Student: The target is a DUF2849 domain-containing protein from Pseudomonadota: MTSPLQRKLKISGPTVVTANRLADGISVWLTATGGWSETIAQAAVGTTSDEVLRLLDIAHADEITAVGAYPAPAVLAADGTPQPANLRERIRVTGPTISLPGAA

The starting nanobody, numbered sequentially rather than by an antibody scheme, is: QVQLQESGGGLVQAGGSLRLSCTVSGRISSSLNLGWFRQAAGKGREFVAAMKWSLDITYHTDSVKGRFTISKDSAKNTMYLQMNSLKPEDTAVYYCAHLFFWVVNPSIDDVDNWGQGTQVTVSS

Backbone model:
């Protein structure tokens, strides 16, 4: 008889937790103190499954502020600043790349 | 679970140099995030520099950038803070700190545990 399996999160490297702010739908990133930042540069970074699970627990405790929290891959710049690791996450940071005619 | 012991503080003249050490022991994880903070008399603890041990990534606050260098000796489980061009305003108790997660420019709320501190006094 095996005990129930504990959930394990598999990660491949530095990881941040990102969600969408409920009030306006913008992309936000979880900070170490449980707040949400509009810039990925301020995100807390987990590099082990346990750290990322702890960050996810923090994010899920604040479902009123931000929804849909998930672990997203990141790379660390030379100064340790987290940056998006793939196209999906780059788009969340930079937004649409197409200029709209007549935008004011 | 990580224990931290600072050493190397002392009295030094302005313009001088000093190297602080932080020896790390106990249950050391593969994701070791360490930092240096300092506290001047009558002020709060402020961030100085941090290192993500496994990746050799370092971050320094602007006021010490170019003057202070964080480094490590993995064989001795020791982090260093080399302080050059010291100024009287660098006078403080310097603390080694273990961080919960990697974050640039961390605050005291990001700290899991602290060393006991070592006094650095820079005379004019």
């Amino acid at each position: 008889m095996t005990s129930p399996l504990q959930r394990k999160l598999k990660i491949s490297g530095p990881t941040v937790v990102t969600a969408n702010r409920l009030a306006d739908g913008i992309s936000v990133w979880l900070t170490a103190t449980g707040g949400w930042s509009e810039t990925i540069a301020q995100a807390a970074v987990g590099t082990t499954s346990d750290e990322v699970l702890r960050l996810l627990d923090i994010a899920h405790a604040d479902e009123i502020t931000a929804v849909g929290a998930y672990p997203a891959p990141a790379v660390l710049a030379a100064d340790g600043t987290p940056q998006p690791a793939n196209l999906r996450e780059r788009i969340r940071v930079t937004g649409p790349t197409i200029s709209l005619p007549g935008a004011a | 679970q990580v224990q931290l012991q600072e050493s190397g503080g002392g009295l030094v003249q302005a313009g001088g140099s000093l190297r602080l050490s932080c020896t790390v022991s106990g249950r050391i994880s593969s994701s070791l995030n360490l930092g240096w903070f300092r506290q001047a008399a009558g002020k709060g603890r402020e961030f100085v520099a941090a290192m993500k041990w496994s990746l050799d990534i370092t971050y320094h606050t602007d006021s010490v950038k170019g003057r202070f260098t964080i480094s490590k000796d993995s064989a001795k489980n020791t982090m260093y803070l080399q302080m050059n061009s010291l100024k009287p305003e660098d006078t403080a108790v310097y603390y080694c700190a273990h961080l919960f997660f990697w974050v640039v420019n961390p605050s005291i709320d990001d700290v899991d545990n602290w060393g006991q501190g070592t006094q650095v006094t820079v005379s004019s």

Where is the site?

Tutor: It spans helical target residues such as Glu51, Arg54 and Leu55, strand residues such as Leu76 and Gly80, and loop residues including Val45, Thr47 and Asp79. Every structure and binding effect here comes from computation, not experiment. Each mutant is compared with the parent, the best binder so far.

Student: What about Phe101→Tyr + Asp110→Phe in the binder's CDR3?

Tutor: Phe101 nestles among target Ala32, Ala44, Glu51, Arg54, Leu55 and Ile58, while Asp110 grazes Ala32 and Thr33. Predicted binding is much weaker, and no reliable pose emerges. Burying a hydroxyl in that largely nonpolar pocket may be costly, though the bulk at 110 could also matter.

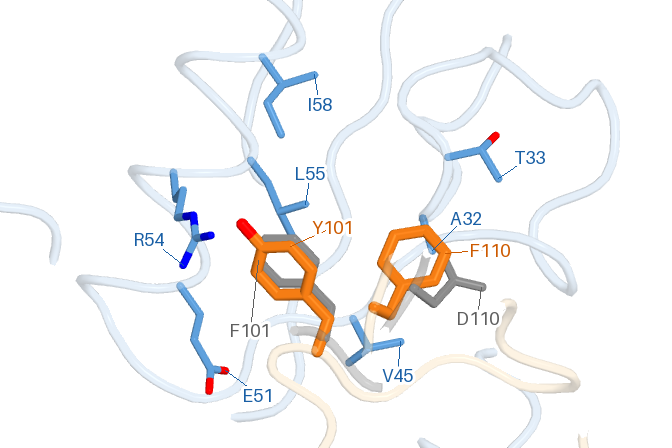
Phe101→Tyr + Asp110→Phe near target Ala32 and Leu55, with old side chains gray, new ones orange and target residues blue. Dashes in these pictures mark polar contacts in a single prediction; the text goes by what most predictions agree on, which may be fewer bonds.

Student: And Lys52→Ser + Val104→Ala?

Tutor: Lys52, in CDR2, hydrogen-bonds to target Thr47; Val104, in CDR3, rests on target Gly80 and Thr81. Predicted affinity increases, making this the parent. Ala104 keeps those contacts, Ser52 has no lasting partner, and binder Leu55 now meets Thr47. Smaller side chains may allow a closer fit.

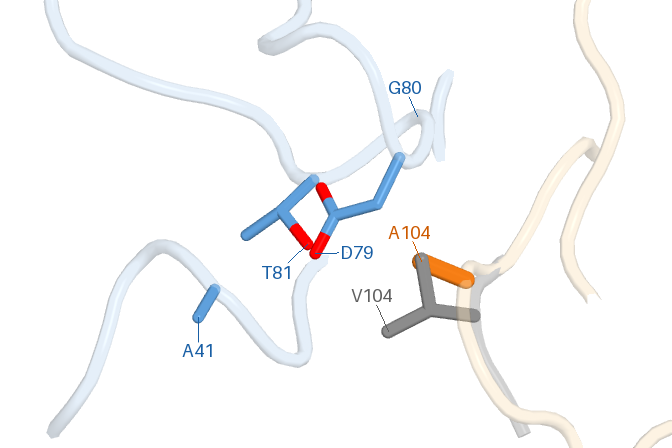
Val104→Ala beside target Gly80 and Thr81.

Student: How does Ile57→Leu + Asp109→Glu fare?

Tutor: Ile57, in CDR2, lies against target Leu76, and Asp109, in CDR3, brushes target Thr33. Predicted binding is essentially unchanged, so the parent stays. Both contacts persist, probably because each replacement preserves the chemistry.

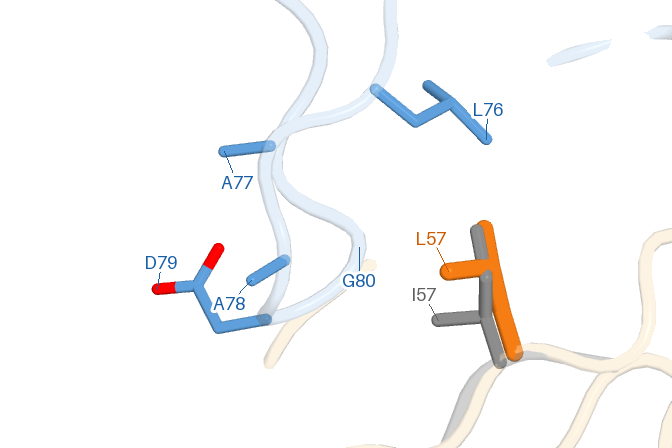
Ile57→Leu beside target Leu76.

Student: What happens with Phe101→Lys + Ala104→Phe?

Tutor: Phe101 fills its pocket, and Ala104 sits against target Gly80 and Thr81. The mutant is far inferior by the score, with no dependable placement. Lysine would bury a charge near target Arg54, and a ring at 104 may crowd the backbone.

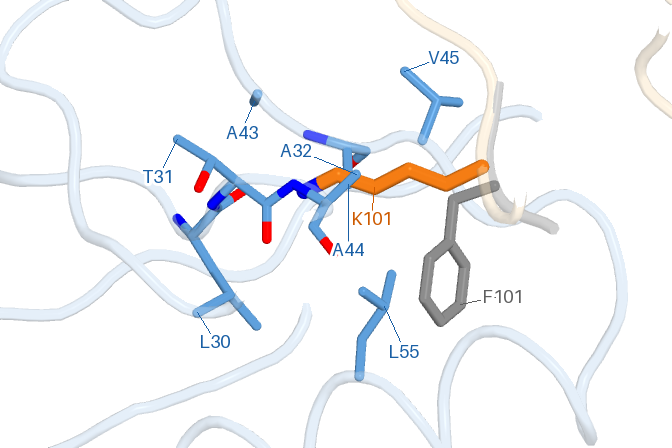
Phe101→Lys overlaid on the parent's pose, near target Ala44 and Leu55.

Student: In CDR1, what about Ser29→Asn + Ser31→Val?

Tutor: Ser29 skims target Glu51, and Ser31 hydrogen-bonds to it. This pair is expected to hurt greatly. Asn29 makes no consistent contact, and Val31 merely leans on Glu51. The carboxylate loses a hydrogen-bond donor, a plausible cause.

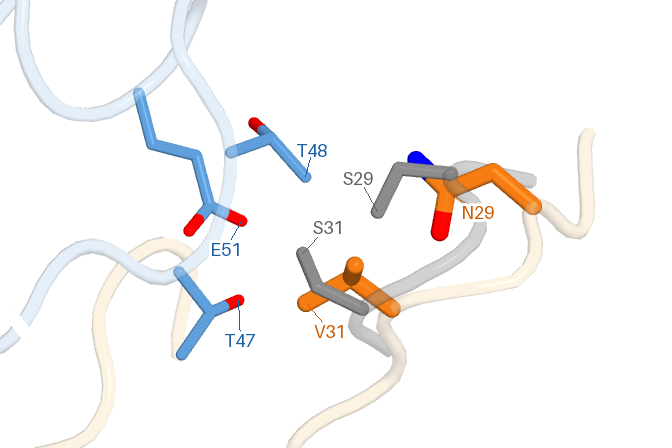
Ser29→Asn + Ser31→Val near target Thr47 and Glu51.

Student: And Ser30→Asn + Tyr59→Phe?

Tutor: Ser30 just reaches target Thr48, while Tyr59, in CDR2, lies against target Asp79. Predicted affinity holds about level, and neither replacement is kept. Asn30 loses that faint contact and Phe59 still meets Asp79, so the tyrosine hydroxyl seems dispensable.

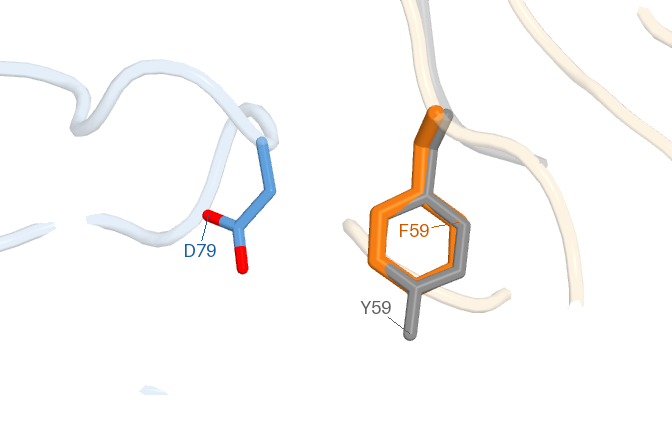
Tyr59→Phe beside target Asp79.

Student: What does Phe101→Ile + Trp102→Asn do?

Tutor: Next to Phe101's pocket, Trp102 pairs backbone to backbone with target Val45, presses on Val45 and Gly80, and hydrogen-bonds to Gly80's backbone. Predicted affinity decreases sharply, leaving the pose uncertain. Removing both rings probably strips away too much nonpolar surface.

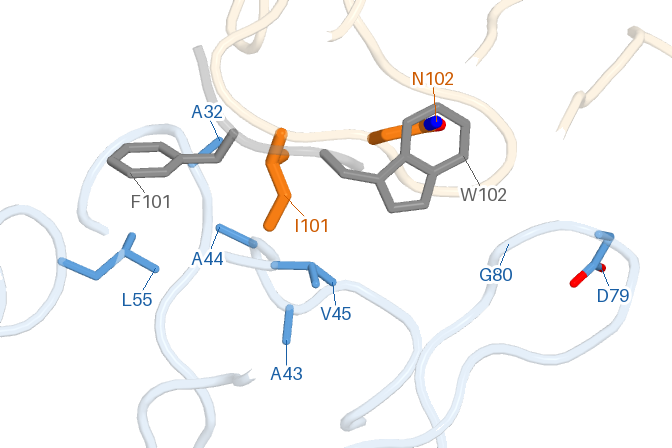
Phe101→Ile + Trp102→Asn overlaid on the parent's pose, near target Val45 and Gly80.

Student: And Phe101→Ile + Asp110→Val?

Tutor: Phe101 reaches from target Ala32 to Ile58; Asp110 lightly touches Ala32 and Thr33. The score finds this comparable, so the parent stands. Ile101 retains most pocket contacts, gaining Val45 but losing Arg54 and Ile58. Val110 grazes Ala32, and binder Phe100 leaves Arg54. The pocket apparently accepts isoleucine here, which casts suspicion on Asn102 in the previous mutant.

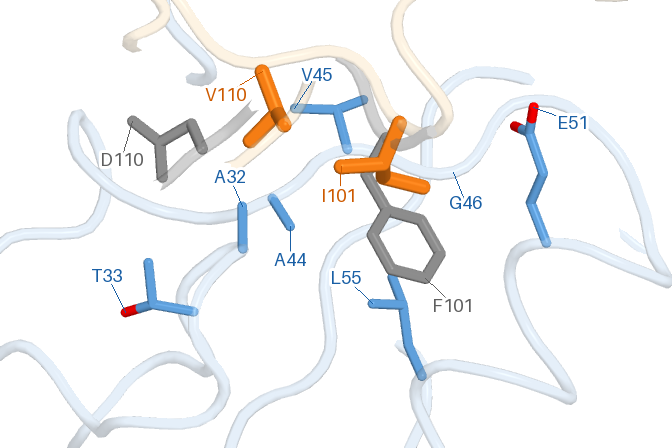
Phe101→Ile + Asp110→Val near target Ala32, Val45 and Leu55.

Student: What about Ser30→Val + Ser31→Glu?

Tutor: Ser30 brushes target Thr48, and Ser31 bonds to Glu51. Predicted binding is far weaker, with no trustworthy pose. Glu31 would face another carboxylate, so repulsion is likely, although Val30 may contribute.

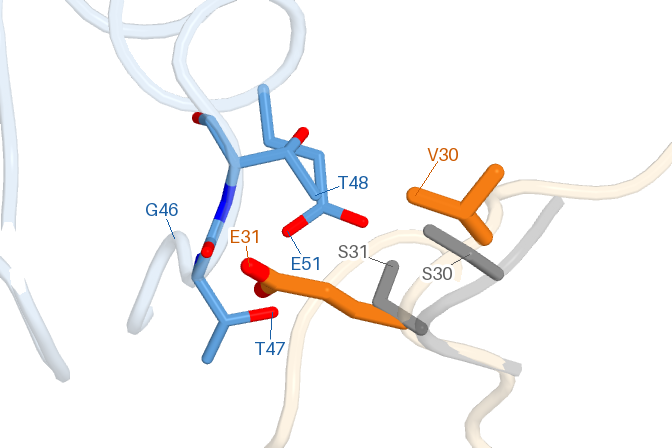
Ser30→Val + Ser31→Glu overlaid on the parent's pose, near target Thr48 and Glu51.

Student: How about Phe101→Arg + Trp102→Ile?

Tutor: These rings cover the target's pocket and its Val45 and Gly80. Replacing them is expected to hurt badly, and the model cannot place the binder with confidence. Arginine probably suits the pocket poorly, and isoleucine lacks tryptophan's ring NH.

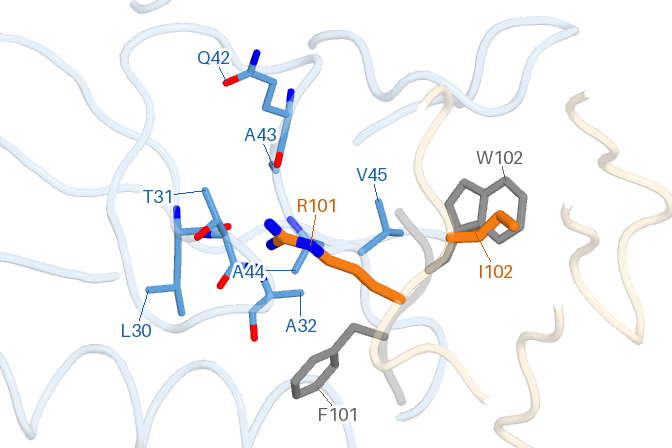
Phe101→Arg + Trp102→Ile overlaid on the parent's pose, near target Ala44 and Val45.

Student: And Phe100→Leu + Trp102→Phe?

Tutor: Phe100 rests on target Arg54, while Trp102 engages Val45 and Gly80. By the score, this is much inferior. Leu100 only skims target Glu51. Phe102 keeps the backbone pairing and packing, adding Leu76, but loses the hydrogen bond to Gly80. That bond may matter, though Leu100 confounds the comparison.

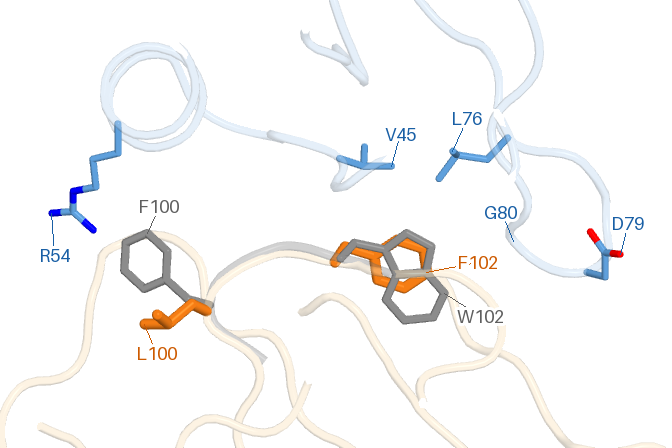
Phe100→Leu + Trp102→Phe near target Val45, Arg54 and Gly80.

Student: What comes of Ile57→Val + Asn105→Gly?

Tutor: Ile57 touches target Leu76; Asn105, in CDR3, has no regular partner. Predicted affinity decreases. Val57 meets Leu76 and Gly80, Gly105 stays out of contact, and binder Val103 settles on target Ala44. The contacts don't explain the drop; glycine might loosen the loop.

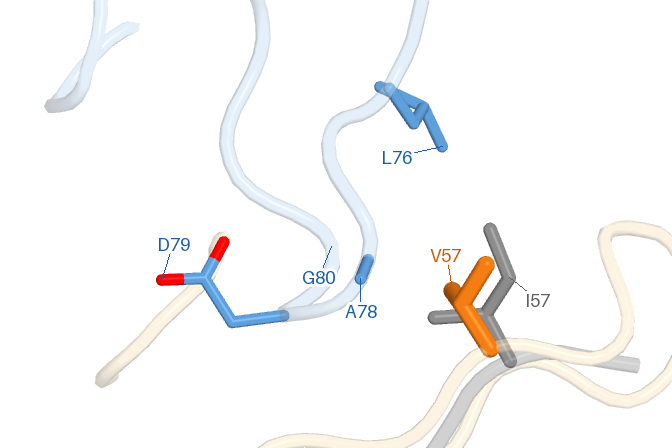
Ile57→Val near target Leu76 and Gly80.

Student: And Tyr59→Asp + Phe101→Ile?

Tutor: Tyr59 abuts target Asp79, and Phe101 occupies the pocket. Predicted binding becomes much weaker, without a credible pose. Since Ile101 is tolerated alongside Val110, repulsion between Asp59 and Asp79 is the likelier cause.

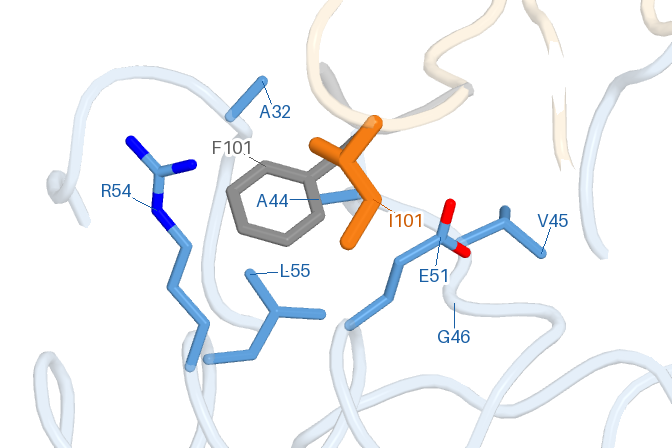
Phe101→Ile near target Ala44, Val45 and Leu55.

Student: What about Ser31→Asn + Tyr59→Pro?

Tutor: Ser31 hydrogen-bonds to target Glu51, and Tyr59 sits on Asp79. Predicted binding is much stronger, and this becomes the parent. Asn31 bonds to both Thr47 and Glu51, while Pro59 still touches Asp79. Binder Asn33 gains a hydrogen bond to Glu51, and binder Ser54 to Thr47. This polar network may explain the gain, but neither replacement can be credited alone.

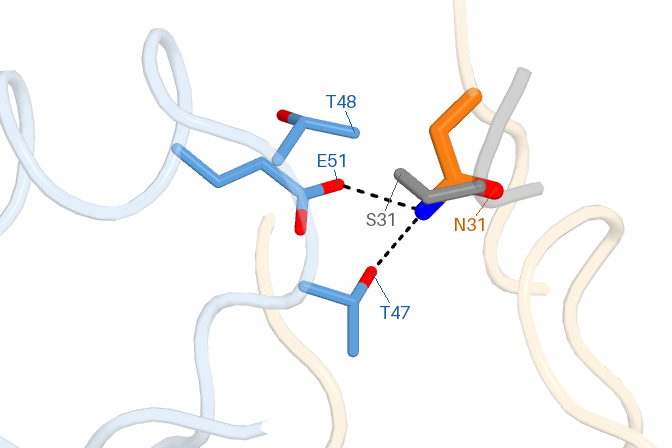
Ser31→Asn beside target Thr47 and Glu51.

Student: How does Ser54→Ile + Phe100→Ser compare?

Tutor: Ser54, in CDR2, bonds to target Thr47, and Phe100 leans on target Arg54. Predicted affinity hardly moves, so the parent remains. Ile54 only brushes Thr47 and Thr48, and Ser100 grazes Glu51 and Arg54. Neither original contact seems essential.

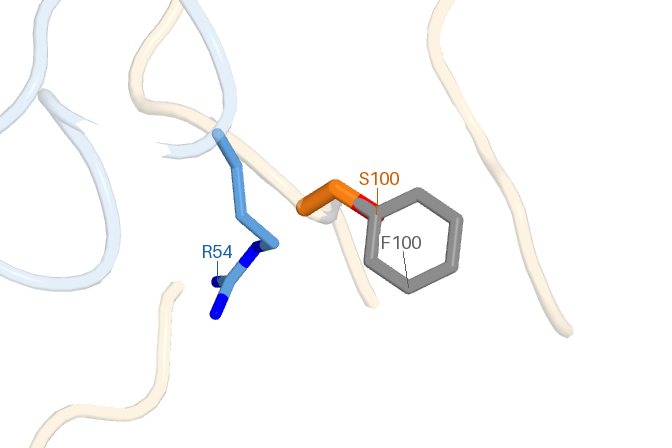
Phe100→Ser beside target Arg54.

Student: And Ser54→Val + Val103→Thr?

Tutor: Ser54 has its Thr47 hydrogen bond, and Val103, in CDR3, skims target Ala32 and Ala44. Predicted affinity decreases steeply. Val54 rests on Thr47 and Thr103 grazes Ala32, while binder Phe101 loses Ala32 and Trp102 no longer packs against Gly80. With isoleucine tolerated at 54 alongside Ser100, the polar Thr103 may be unsettling CDR3.

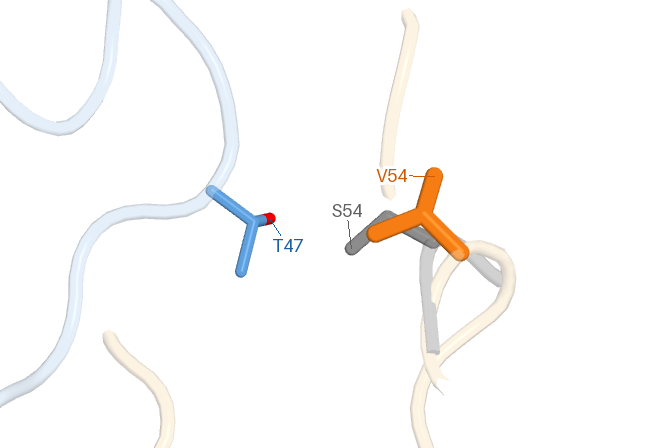
Ser54→Val beside target Thr47.

Student: Which design is best overall?

Tutor: The one carrying Ser31→Asn + Lys52→Ser + Tyr59→Pro + Val104→Ala. Its interface is confidently modelled, and its predicted binding is far stronger than the starting design's: QVQLQESGGGLVQAGGSLRLSCTVSGRISSNLNLGWFRQAAGKGREFVAAMSWSLDITPHTDSVKGRFTISKDSAKNTMYLQMNSLKPEDTAVYYCAHLFFWVANPSIDDVDNWGQGTQVTVSS

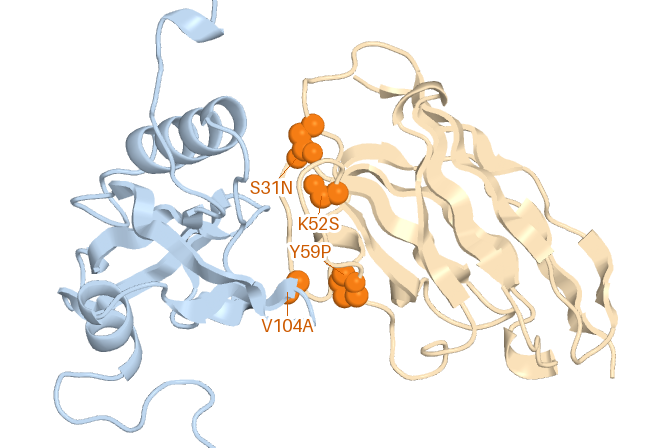
The final complex, target pale blue and binder pale orange, with side chains that differ from the start as orange spheres.

Student: So what does this target want from a binder?

Tutor: The predictions favor a hydrophobic CDR3 anchor: phenylalanine, or sometimes isoleucine, at 101 in the pocket around target Leu55, and tryptophan at 102 against target Val45 and Gly80. They favor neutral hydrogen-bonding side chains facing target Thr47 and Glu51, especially Asn31, supported by Asn33. Small residues suit binder positions 52 and 104, isoleucine or leucine at 57 suits target Leu76, and an uncharged residue, proline in the best design, suits 59. Positions 54 and 100 seem more forgiving.

Because the replacements come in pairs, the cautions are inferences: avoid charged or polar groups at 101, losing Trp102, valine at 31, a polar residue at 103, bulk at 104, and acids facing target Glu51 or Asp79.